The starting design was an 86-residue minibinder, modelled as three helices lying against dihydroorotase from Flavobacteriales, whose sequence here may be a single domain.

Target sequence: MKNIFYVLLLLGFSMTISAQDQPKVGDELVIEKTSAQRYTYIKFPKLNILSKRGKVANYKSVYKNSVVIDEIVTKENEPTYVILKKKDGTKFFGYLAKVKANYAEAIHAGELSKVQS

Starting design: DDFWAGLSRRERRLFFAMVGNMERKAEIAARLLPRREGRRLRRRFRRLVREIRRAAESGDDEGLFRAYFEMLDVLARAKARLEENQ

Structure prediction before any mutation:
């Protein structure tokens, strides 16, 4: 009869993408120490820019910092990127309030980690 | 036996509403995967939707079921990939 049809609908509706996997404004993340000694997917200023601003030319000051998602940007056919700010309200390197990150790639590469809640 | 032919117009519309729901879930997943994986997911899902539409238009029930179950498998794999916390 029509039982096959309703089984297909049930199976299709049962497929879900977890809300925990979707970034939300206010989500807390941690900037990890990178083995490459630079960040590819968190778009921090390059070391020569930090040096020109009179800053120490390394990324040690951001290691293990808690950050929060300030904005989420989704464009058609593009990976989601996020705008991050420090949880404590201070600035990166003493001057930079916010930074862009390619969300999925930064997590996959180990540059960012989610705070379990 | 003629599965698609036996569906009413309302039932066919509901089926394609479900396919649309699965397309939206695939897009959500694609946005949350690394760029190459997301592009591959989008391409694969677009191909499967076309196959379902062709199978429905031609009354090819076997092709319809094959493409539909492959869509479920693709989403299940994408979900599993997202759950591999990095």
């Amino acid at each position: 009869m029509k039982n096959i049809f309703y089984v297909l609908l049930l199976l299709g509706f049962s497929m879900t993408i977890s809300a925990q996997d979707q970034p939300k404004v206010g989500d807390e993340l941690v900037i990890e120490k990178t083995s490459a000694q630079r960040y590819t997917y968190i778009k921090f200023p390059k070391l020569n820019i930090l040096s020109k601003r009179g800053k120490v030319a390394n990324y040690k000051s951001v290691y293990k910092n808690s950050v929060v998602i300030d904005e989420i940007v989704t464009k058609e056919n593009e990976p989601t990127y996020v705008i991050l700010k420090k949880k404590d309200g201070t600035k990166f390197f003493g001057y930079l309030a916010k930074v862009k990150a390619n969300y999925a790639e930064a997590i996959h590469a180990g540059e960012l980690s989610k705070v379990q809640s | 036996d003629d599965f698609w032919a036996g569906l009413s117009r309302r039932e066919r519309r509901l089926f394609f509403a479900m396919v649309g729901n699965m397309e939206r879930k695939a897009e959500i997943a694609a946005r949350l995967l690394p760029r190459r994986e997301g592009r591959r997911l989008r391409r694969r899902f677009r191909r499967l939707v076309r196959e379902i539409r062709r199978a429905a238009e031609s009354g090819d029930d076997e092709g319809l079921f094959r493409a539909y179950f492959e869509m479920l498998d693709v989403l299940a794999r994408a979900k599993a990939r997202l759950e591999e916390n990095q």

All structures and outcomes were computed, so each statement about binding is a prediction from a modelled interface and not a measurement.

The binder's first and third helices ran along a largely hydrophobic helix near the target's N terminus, covering target Phe5, Leu8, Leu9 and Gly12, and continued over the loop containing target Met15, Thr16 and Ile17. The end of the binder's first helix and the second helix met another target loop, from Thr74 to Thr80. This design was the first baseline.

The first variant combined p.Met18Ile and p.Ala29Phe and was expected to be a weaker binder. In the binder's first helix, Met18 had rested against target Leu9, Gly12 and Phe13, and Ala29 against target Ile17. The variant could not be placed reliably, so its contacts were unknown. A branched isoleucine may have fitted poorly, or the phenyl ring may have crowded the target loop, but the effects could not be separated.

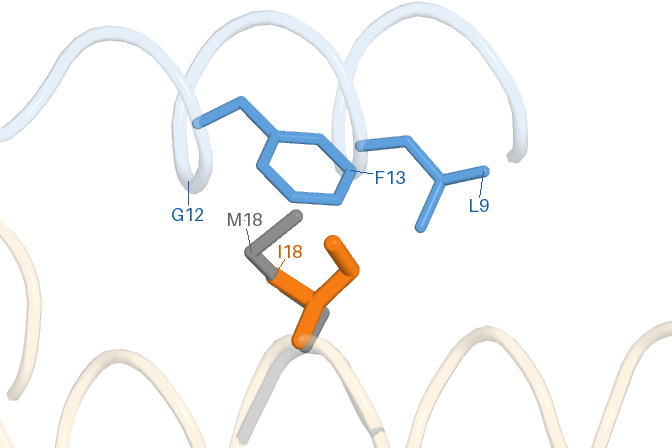
The p.Met18Ile swap, laid onto the earlier design's pose, with the old side chain gray, the new one orange and target Leu9, Gly12 and Phe13 blue. Throughout, dashed lines are the polar contacts of just the one model drawn; the discussion ignores those that don't recur across predictions.

With p.Lys25Arg, the design was expected to bind more weakly than the baseline. Binder Lys25, in the first helix, had touched target Met15 and Thr16 and hydrogen-bonded to the Met15 backbone. No dependable arrangement emerged for arginine. Since the charge was preserved, the larger guanidinium group may have been hard to accommodate beside this loop.

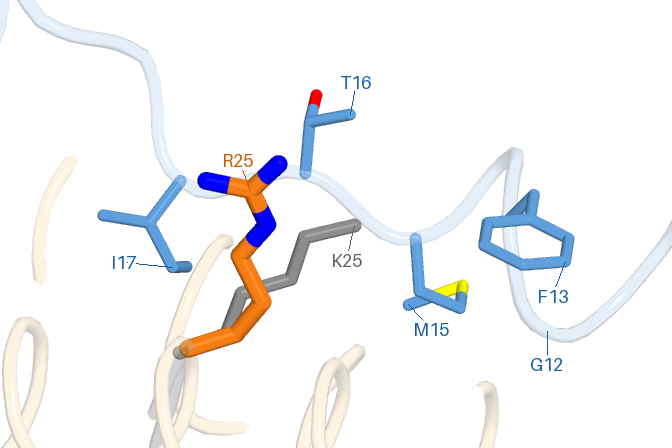
Binder position 25 in p.Lys25Arg, with target Gly12, Phe13 and Met15 to Ile17.

The swap p.Lys25Gln was expected to give a much stronger binder. Glutamine stayed against target Thr16 but hydrogen-bonded to the backbone of target Ile17 instead of Met15. Its shorter, neutral side chain plausibly matched the loop's exposed peptide groups better. Elsewhere, binder Phe15 reached target Phe5 and binder Lys79 bonded to the target Thr16 backbone, while binder Phe65 left target Ile4. This variant became the baseline.

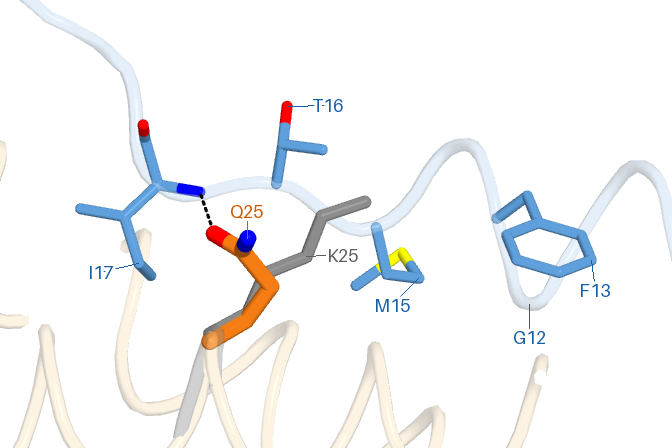
Binder position 25 in p.Lys25Gln, with target Gly12, Phe13 and Met15 to Ile17.

Together, p.Leu72Val and p.Glu83Arg were expected to make a stronger binder. Both lay in the third helix. The smaller valine kept leucine's contacts with target Leu11 and Met15. Binder Glu83 had put a negative charge near target Asp21, whereas arginine only grazed that residue. Binder Glu27 and Arg42 gained hydrogen bonds to target Asn77, binder Tyr68 settled against target Gly12, and binder Arg81 lost its bond to target His108. Relief of charge repulsion was a reasonable explanation, though neither swap was tested alone. Both were carried forward.

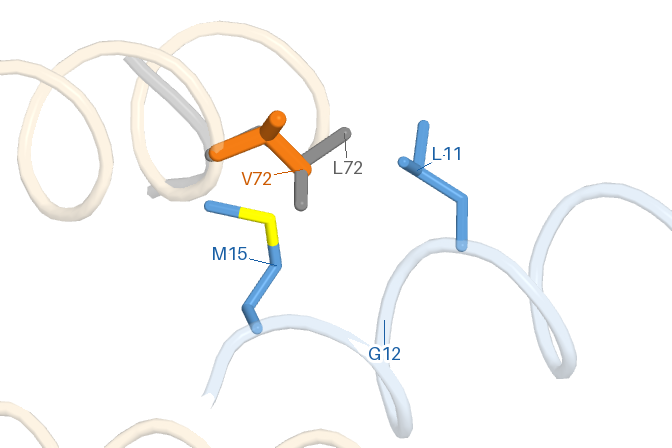
The p.Leu72Val swap beside target Leu11, Gly12 and Met15.

For p.Tyr68Leu, expected binding was about level with the baseline. In the binder's third helix, tyrosine had lain against target Leu8 and Gly12 and hydrogen-bonded to their backbones. Leucine retained only the nonpolar contact with Leu8, while binder Met22 picked up target Met15. The tyrosine's bonds therefore seemed dispensable or compensated. The swap was not kept.

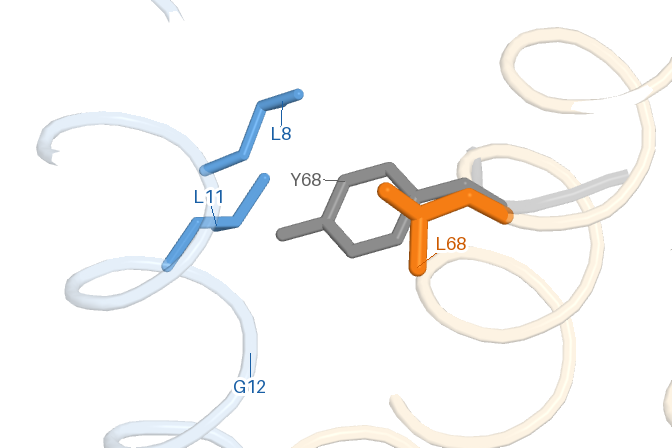
The p.Tyr68Leu swap facing target Leu8, Leu11 and Gly12.

A variant carrying p.Met22Thr was expected to be a comparable binder. Both side chains met target Gly12 from the first helix, suggesting that this contact did not need methionine's length. Contacts from binder Tyr68 to target Gly12 and from binder Gln86 to target Lys114 loosened without evident cost. The baseline kept methionine.

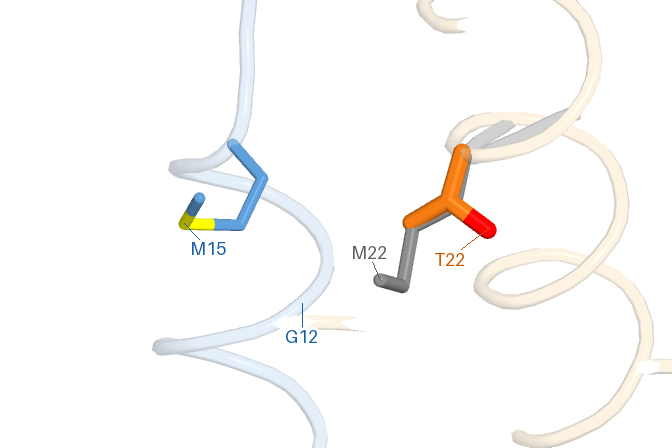
Binder position 22 in p.Met22Thr, near target Gly12 and Met15.

The reversal p.Gln25Lys was expected to yield a weaker binder. Lysine still touched target Thr16 but lacked glutamine's hydrogen bond to the target Ile17 backbone, and binder Tyr68 no longer pressed against target Gly12. This supported the inference that the amide suited the loop, now in a different sequence background. Glutamine stayed.

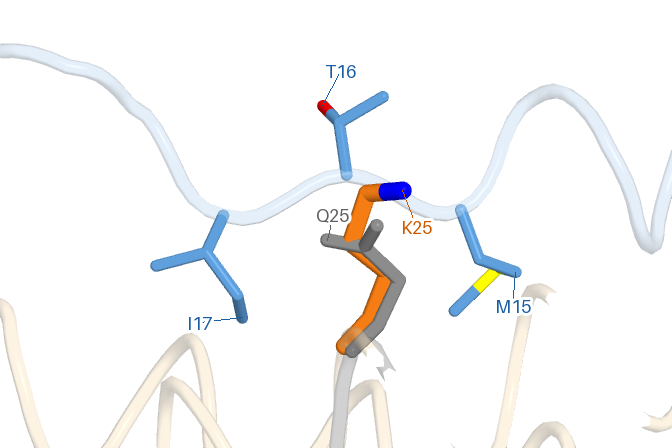
The p.Gln25Lys swap alongside target Met15, Thr16 and Ile17.

After p.Asn85Lys, the design was expected to bind about as well as before. Binder Asn85, in the C-terminal tail, had only brushed target Ile107 and His108, and lysine found no lasting partner. Neighbouring binder Gln86 lost target Lys114. The tail appeared to contribute little, and the swap was set aside.

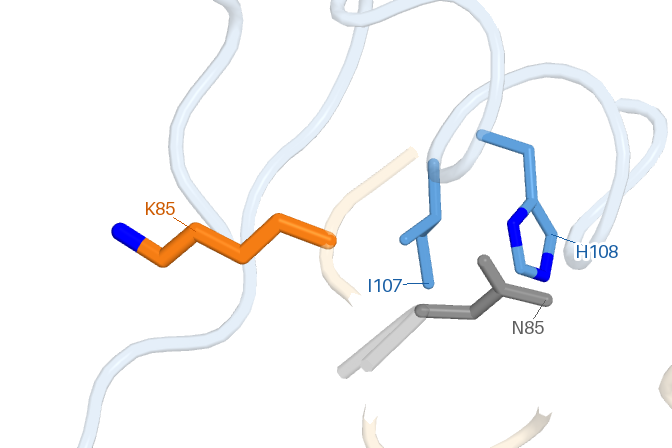
The p.Asn85Lys swap near target Ile107 and His108.

The p.Arg83Lys variant was expected to be neither a stronger nor a weaker binder. Lysine formed a salt bridge with target Asp21, which arginine had scarcely reached, and binder Arg81 regained its bond to target His108. However, binder Glu27 and Arg42 lost their hydrogen bonds to target Asn77. The gains and losses may have cancelled, and arginine was retained.

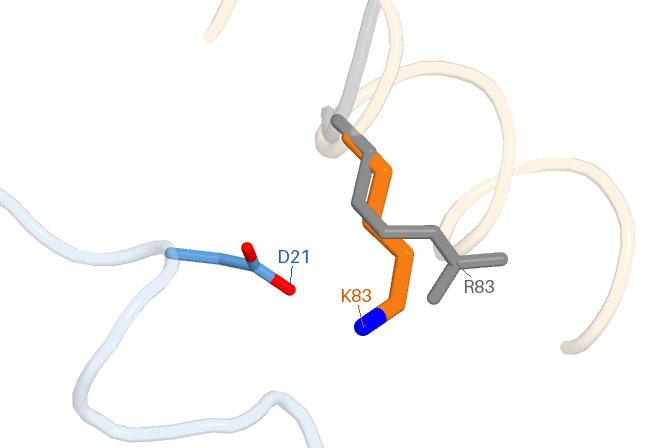
Binder position 83 in p.Arg83Lys, opposite target Asp21.

Pairing p.Arg31Tyr with p.Lys79Ser was expected to produce a much weaker binder. At the end of the first helix, tyrosine preserved arginine's contact with target Thr74 and its main-chain bonding to target Thr80, and added target Glu78. In the third helix, lysine had lightly touched target Thr16, Ser18 and Asp21, while serine skimmed target Ile17 and Asp21. Binder Arg81 bonded to target His108, but the bonds to target Asn77 disappeared and binder Phe3 left target Leu8. These changes did not clearly explain so large a drop or identify the swap responsible, and neither was kept.

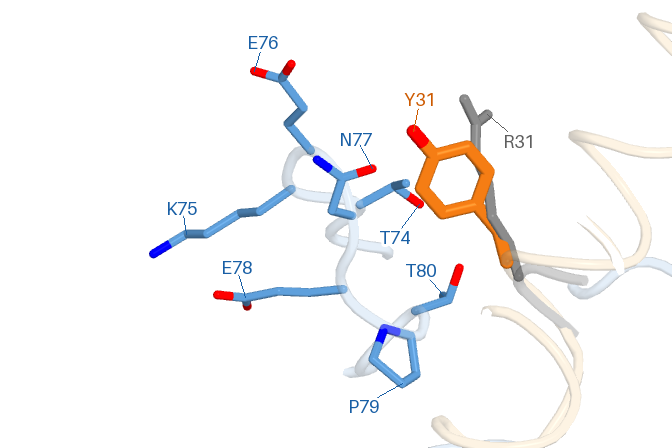
The p.Arg31Tyr swap against the target stretch from Thr74 to Thr80.

With p.Leu82Tyr, a weaker binder was expected. Tyrosine maintained this third-helix position's contacts with target Ile17 and Asp21 and added a hydrogen bond to Asp21. Binder Phe65 regained target Ile4, while binder Arg42 lost its bond to target Asn77. The rigid ring may have fitted less comfortably than leucine, at a cost the new bond did not repay.

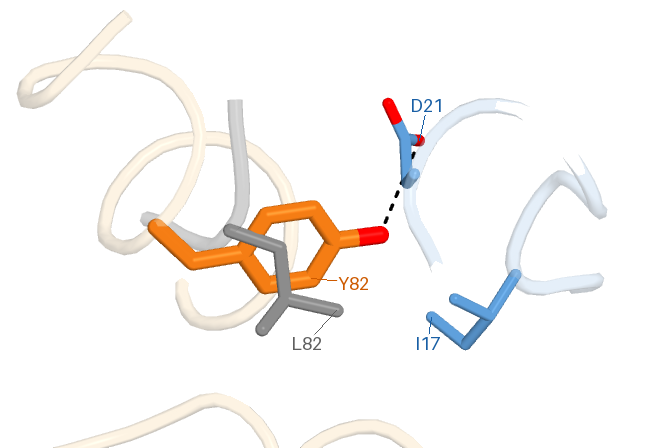
The p.Leu82Tyr swap beside target Ile17 and Asp21.

The combination of p.Leu33Ile and p.Arg83Gln left expected binding essentially unchanged. Binder Leu33, in the loop after the first helix, had faint contacts with target Pro79 and Ala104, and isoleucine kept only the latter. Glutamine, like arginine, hardly reached target Asp21. A positive charge at binder position 83 thus seemed optional, although the paired swap could have masked an effect. The baseline stood.

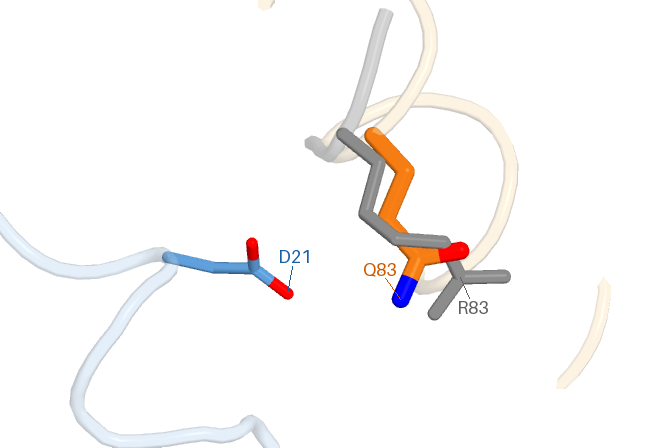
Binder position 83 in p.Arg83Gln, with target Asp21.

The variant with p.Glu11Asp was expected to be a similar binder to the baseline. Early in the first helix, aspartate kept glutamate's contact with target Phe5 and made a salt bridge with target Lys2. Ion pairs at the edge of an interface compete with water, which may explain why this one added little. It was not adopted.

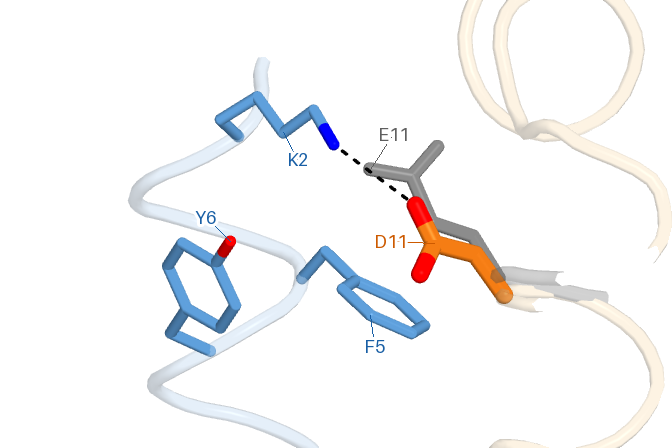
The p.Glu11Asp swap among target Lys2, Phe5 and Tyr6.

Introducing p.Arg42Leu and p.Leu82Phe was expected to weaken binding. In the second helix, leucine could not reproduce arginine's hydrogen bond to target Asn77 and nearly lost touch with it, and binder Glu27 lost its bond there too. Phenylalanine kept the contacts with target Ile17 and Asp21. The result fitted the earlier hint against a ring at binder position 82, but the loosened hold on target Asn77 could equally have been responsible.

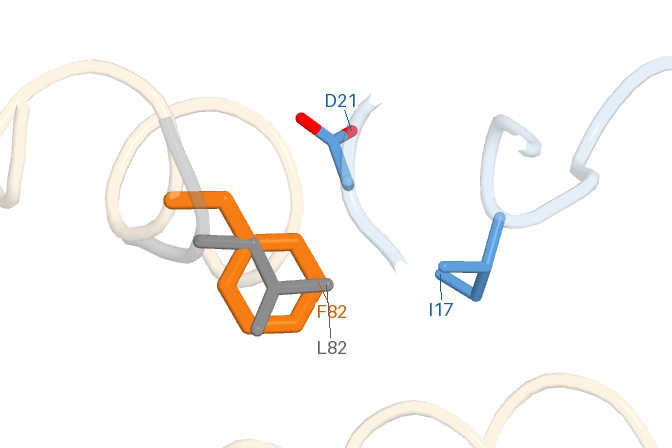
The p.Leu82Phe swap next to target Ile17 and Asp21.

The p.Gln25Leu variant was expected to be a far weaker binder. Glutamine had lain against target Thr16 and bonded to the target Ile17 backbone, whereas the leucine variant had no trustworthy placement. Leucine is similar in size but its side chain cannot hydrogen-bond, so it probably left the loop's polar backbone without a partner. The baseline was unchanged.

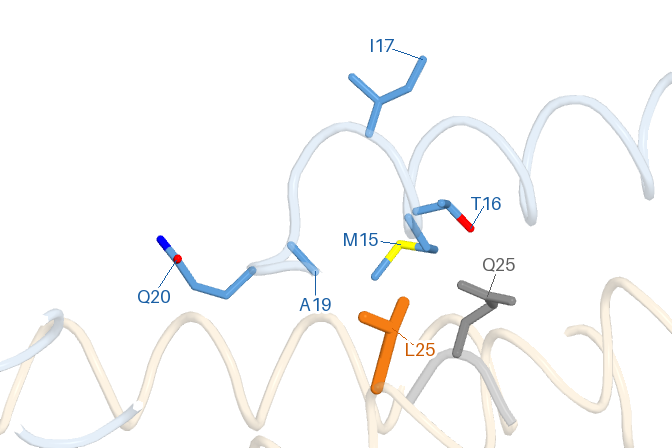
Binder position 25 in p.Gln25Leu, with target Met15, Thr16, Ile17, Ala19 and Gln20.

With p.Arg31Gln, the design was expected to be a stronger binder. Glutamine kept the contact with target Thr74 and the backbone-to-backbone bond with target Thr80, and added a hydrogen bond to the backbone of target Lys75. Binder Glu27 gained target Glu76 and binder Phe65 regained target Ile4, although binder Arg42 lost its bond to target Asn77. A neutral amide again appeared to suit exposed loop backbone, and this variant became the baseline.

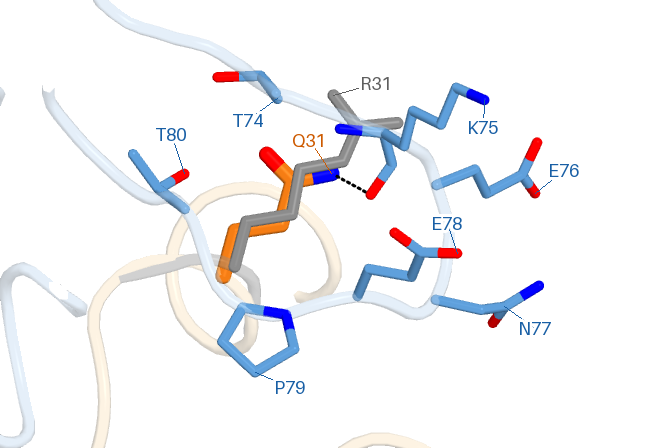
The p.Arg31Gln swap against the target stretch from Thr74 to Thr80.

No appreciable change in binding was expected from p.Leu75Met. Either side chain reached target Met15 from the third helix, consistent with a site that accepted similar hydrophobic groups. Binder Phe69 gained target Leu11, while the backbone of binder Gly6 lost its bond to target Lys2. Leucine was retained.

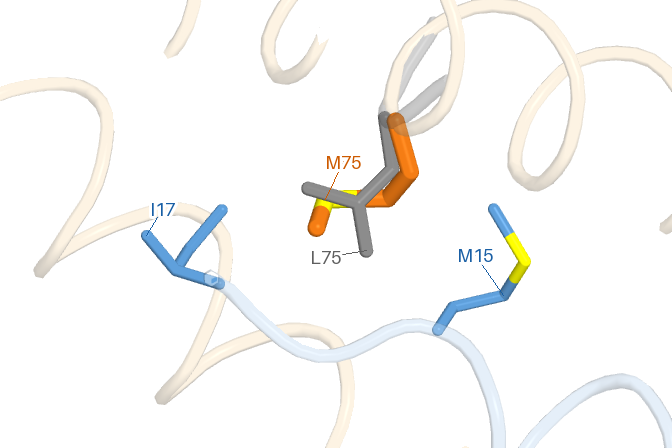
The p.Leu75Met swap near target Met15 and Ile17.

The swap p.Leu32Ile was expected to make a weaker binder. At the end of the first helix, leucine had nestled against target Gln22, Pro23 and Thr80, and isoleucine no longer reached Thr80. Branching closer to the backbone probably kept it from spanning the two target loops. The swap was dropped.

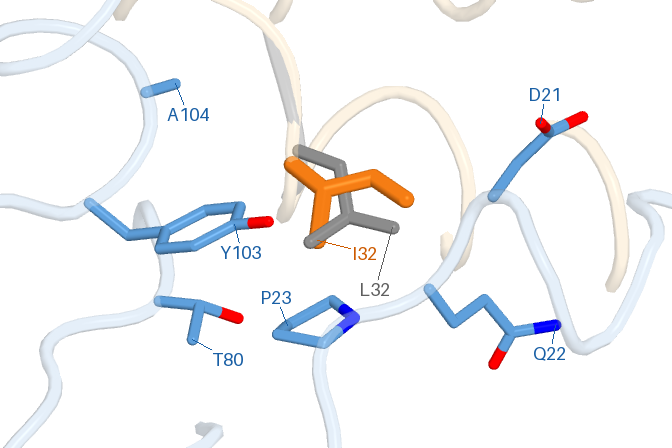
The p.Leu32Ile swap among target Asp21, Gln22, Pro23, Thr80, Tyr103 and Ala104.

The best design overall carried p.Lys25Gln, p.Arg31Gln, p.Leu72Val and p.Glu83Arg. It was expected to be a much stronger binder than the start, and its interface was modelled with confidence.

Final design: DDFWAGLSRRERRLFFAMVGNMERQAEIAAQLLPRREGRRLRRRFRRLVREIRRAAESGDDEGLFRAYFEMVDVLARAKARLRENQ

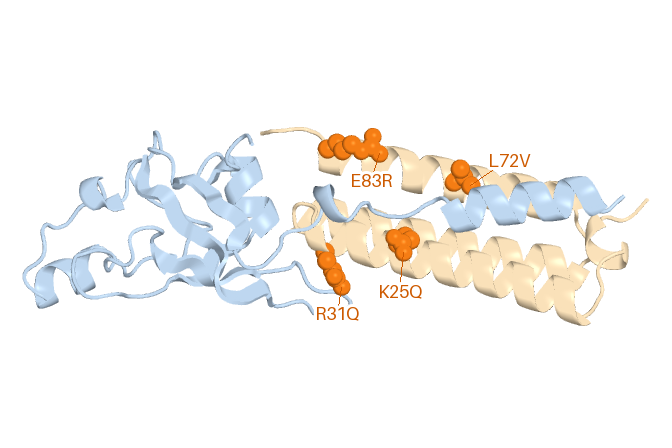
The whole final complex, with the target pale blue, the binder pale orange and side chains that differ from the start as orange spheres.

The predictions favored a hydrophobic face along the target's N-terminal helix, supplied by binder Phe3, Leu7, Leu14, Phe15, Met18, Phe65 and Phe69, together with neutral amides directed at loop backbone. The clearest preference was glutamine at binder position 25, bonding to target Ile17, where lysine, arginine and leucine all fared worse. Glutamine at binder position 31 played a similar part at target Lys75. Leucine was favored at binder position 32, bridging two target loops, and at binder position 82, against target Ile17.

Binder positions 11, 22, 68, 75 and 85 tolerated the swaps tried. Near target Asp21, binder position 83 accepted arginine, which formed a salt bridge in the final model, as well as lysine or, in a paired swap, glutamine. The predictions argued against isoleucine at binder position 32, aromatic rings at 82 and, less certainly, an acid at 83.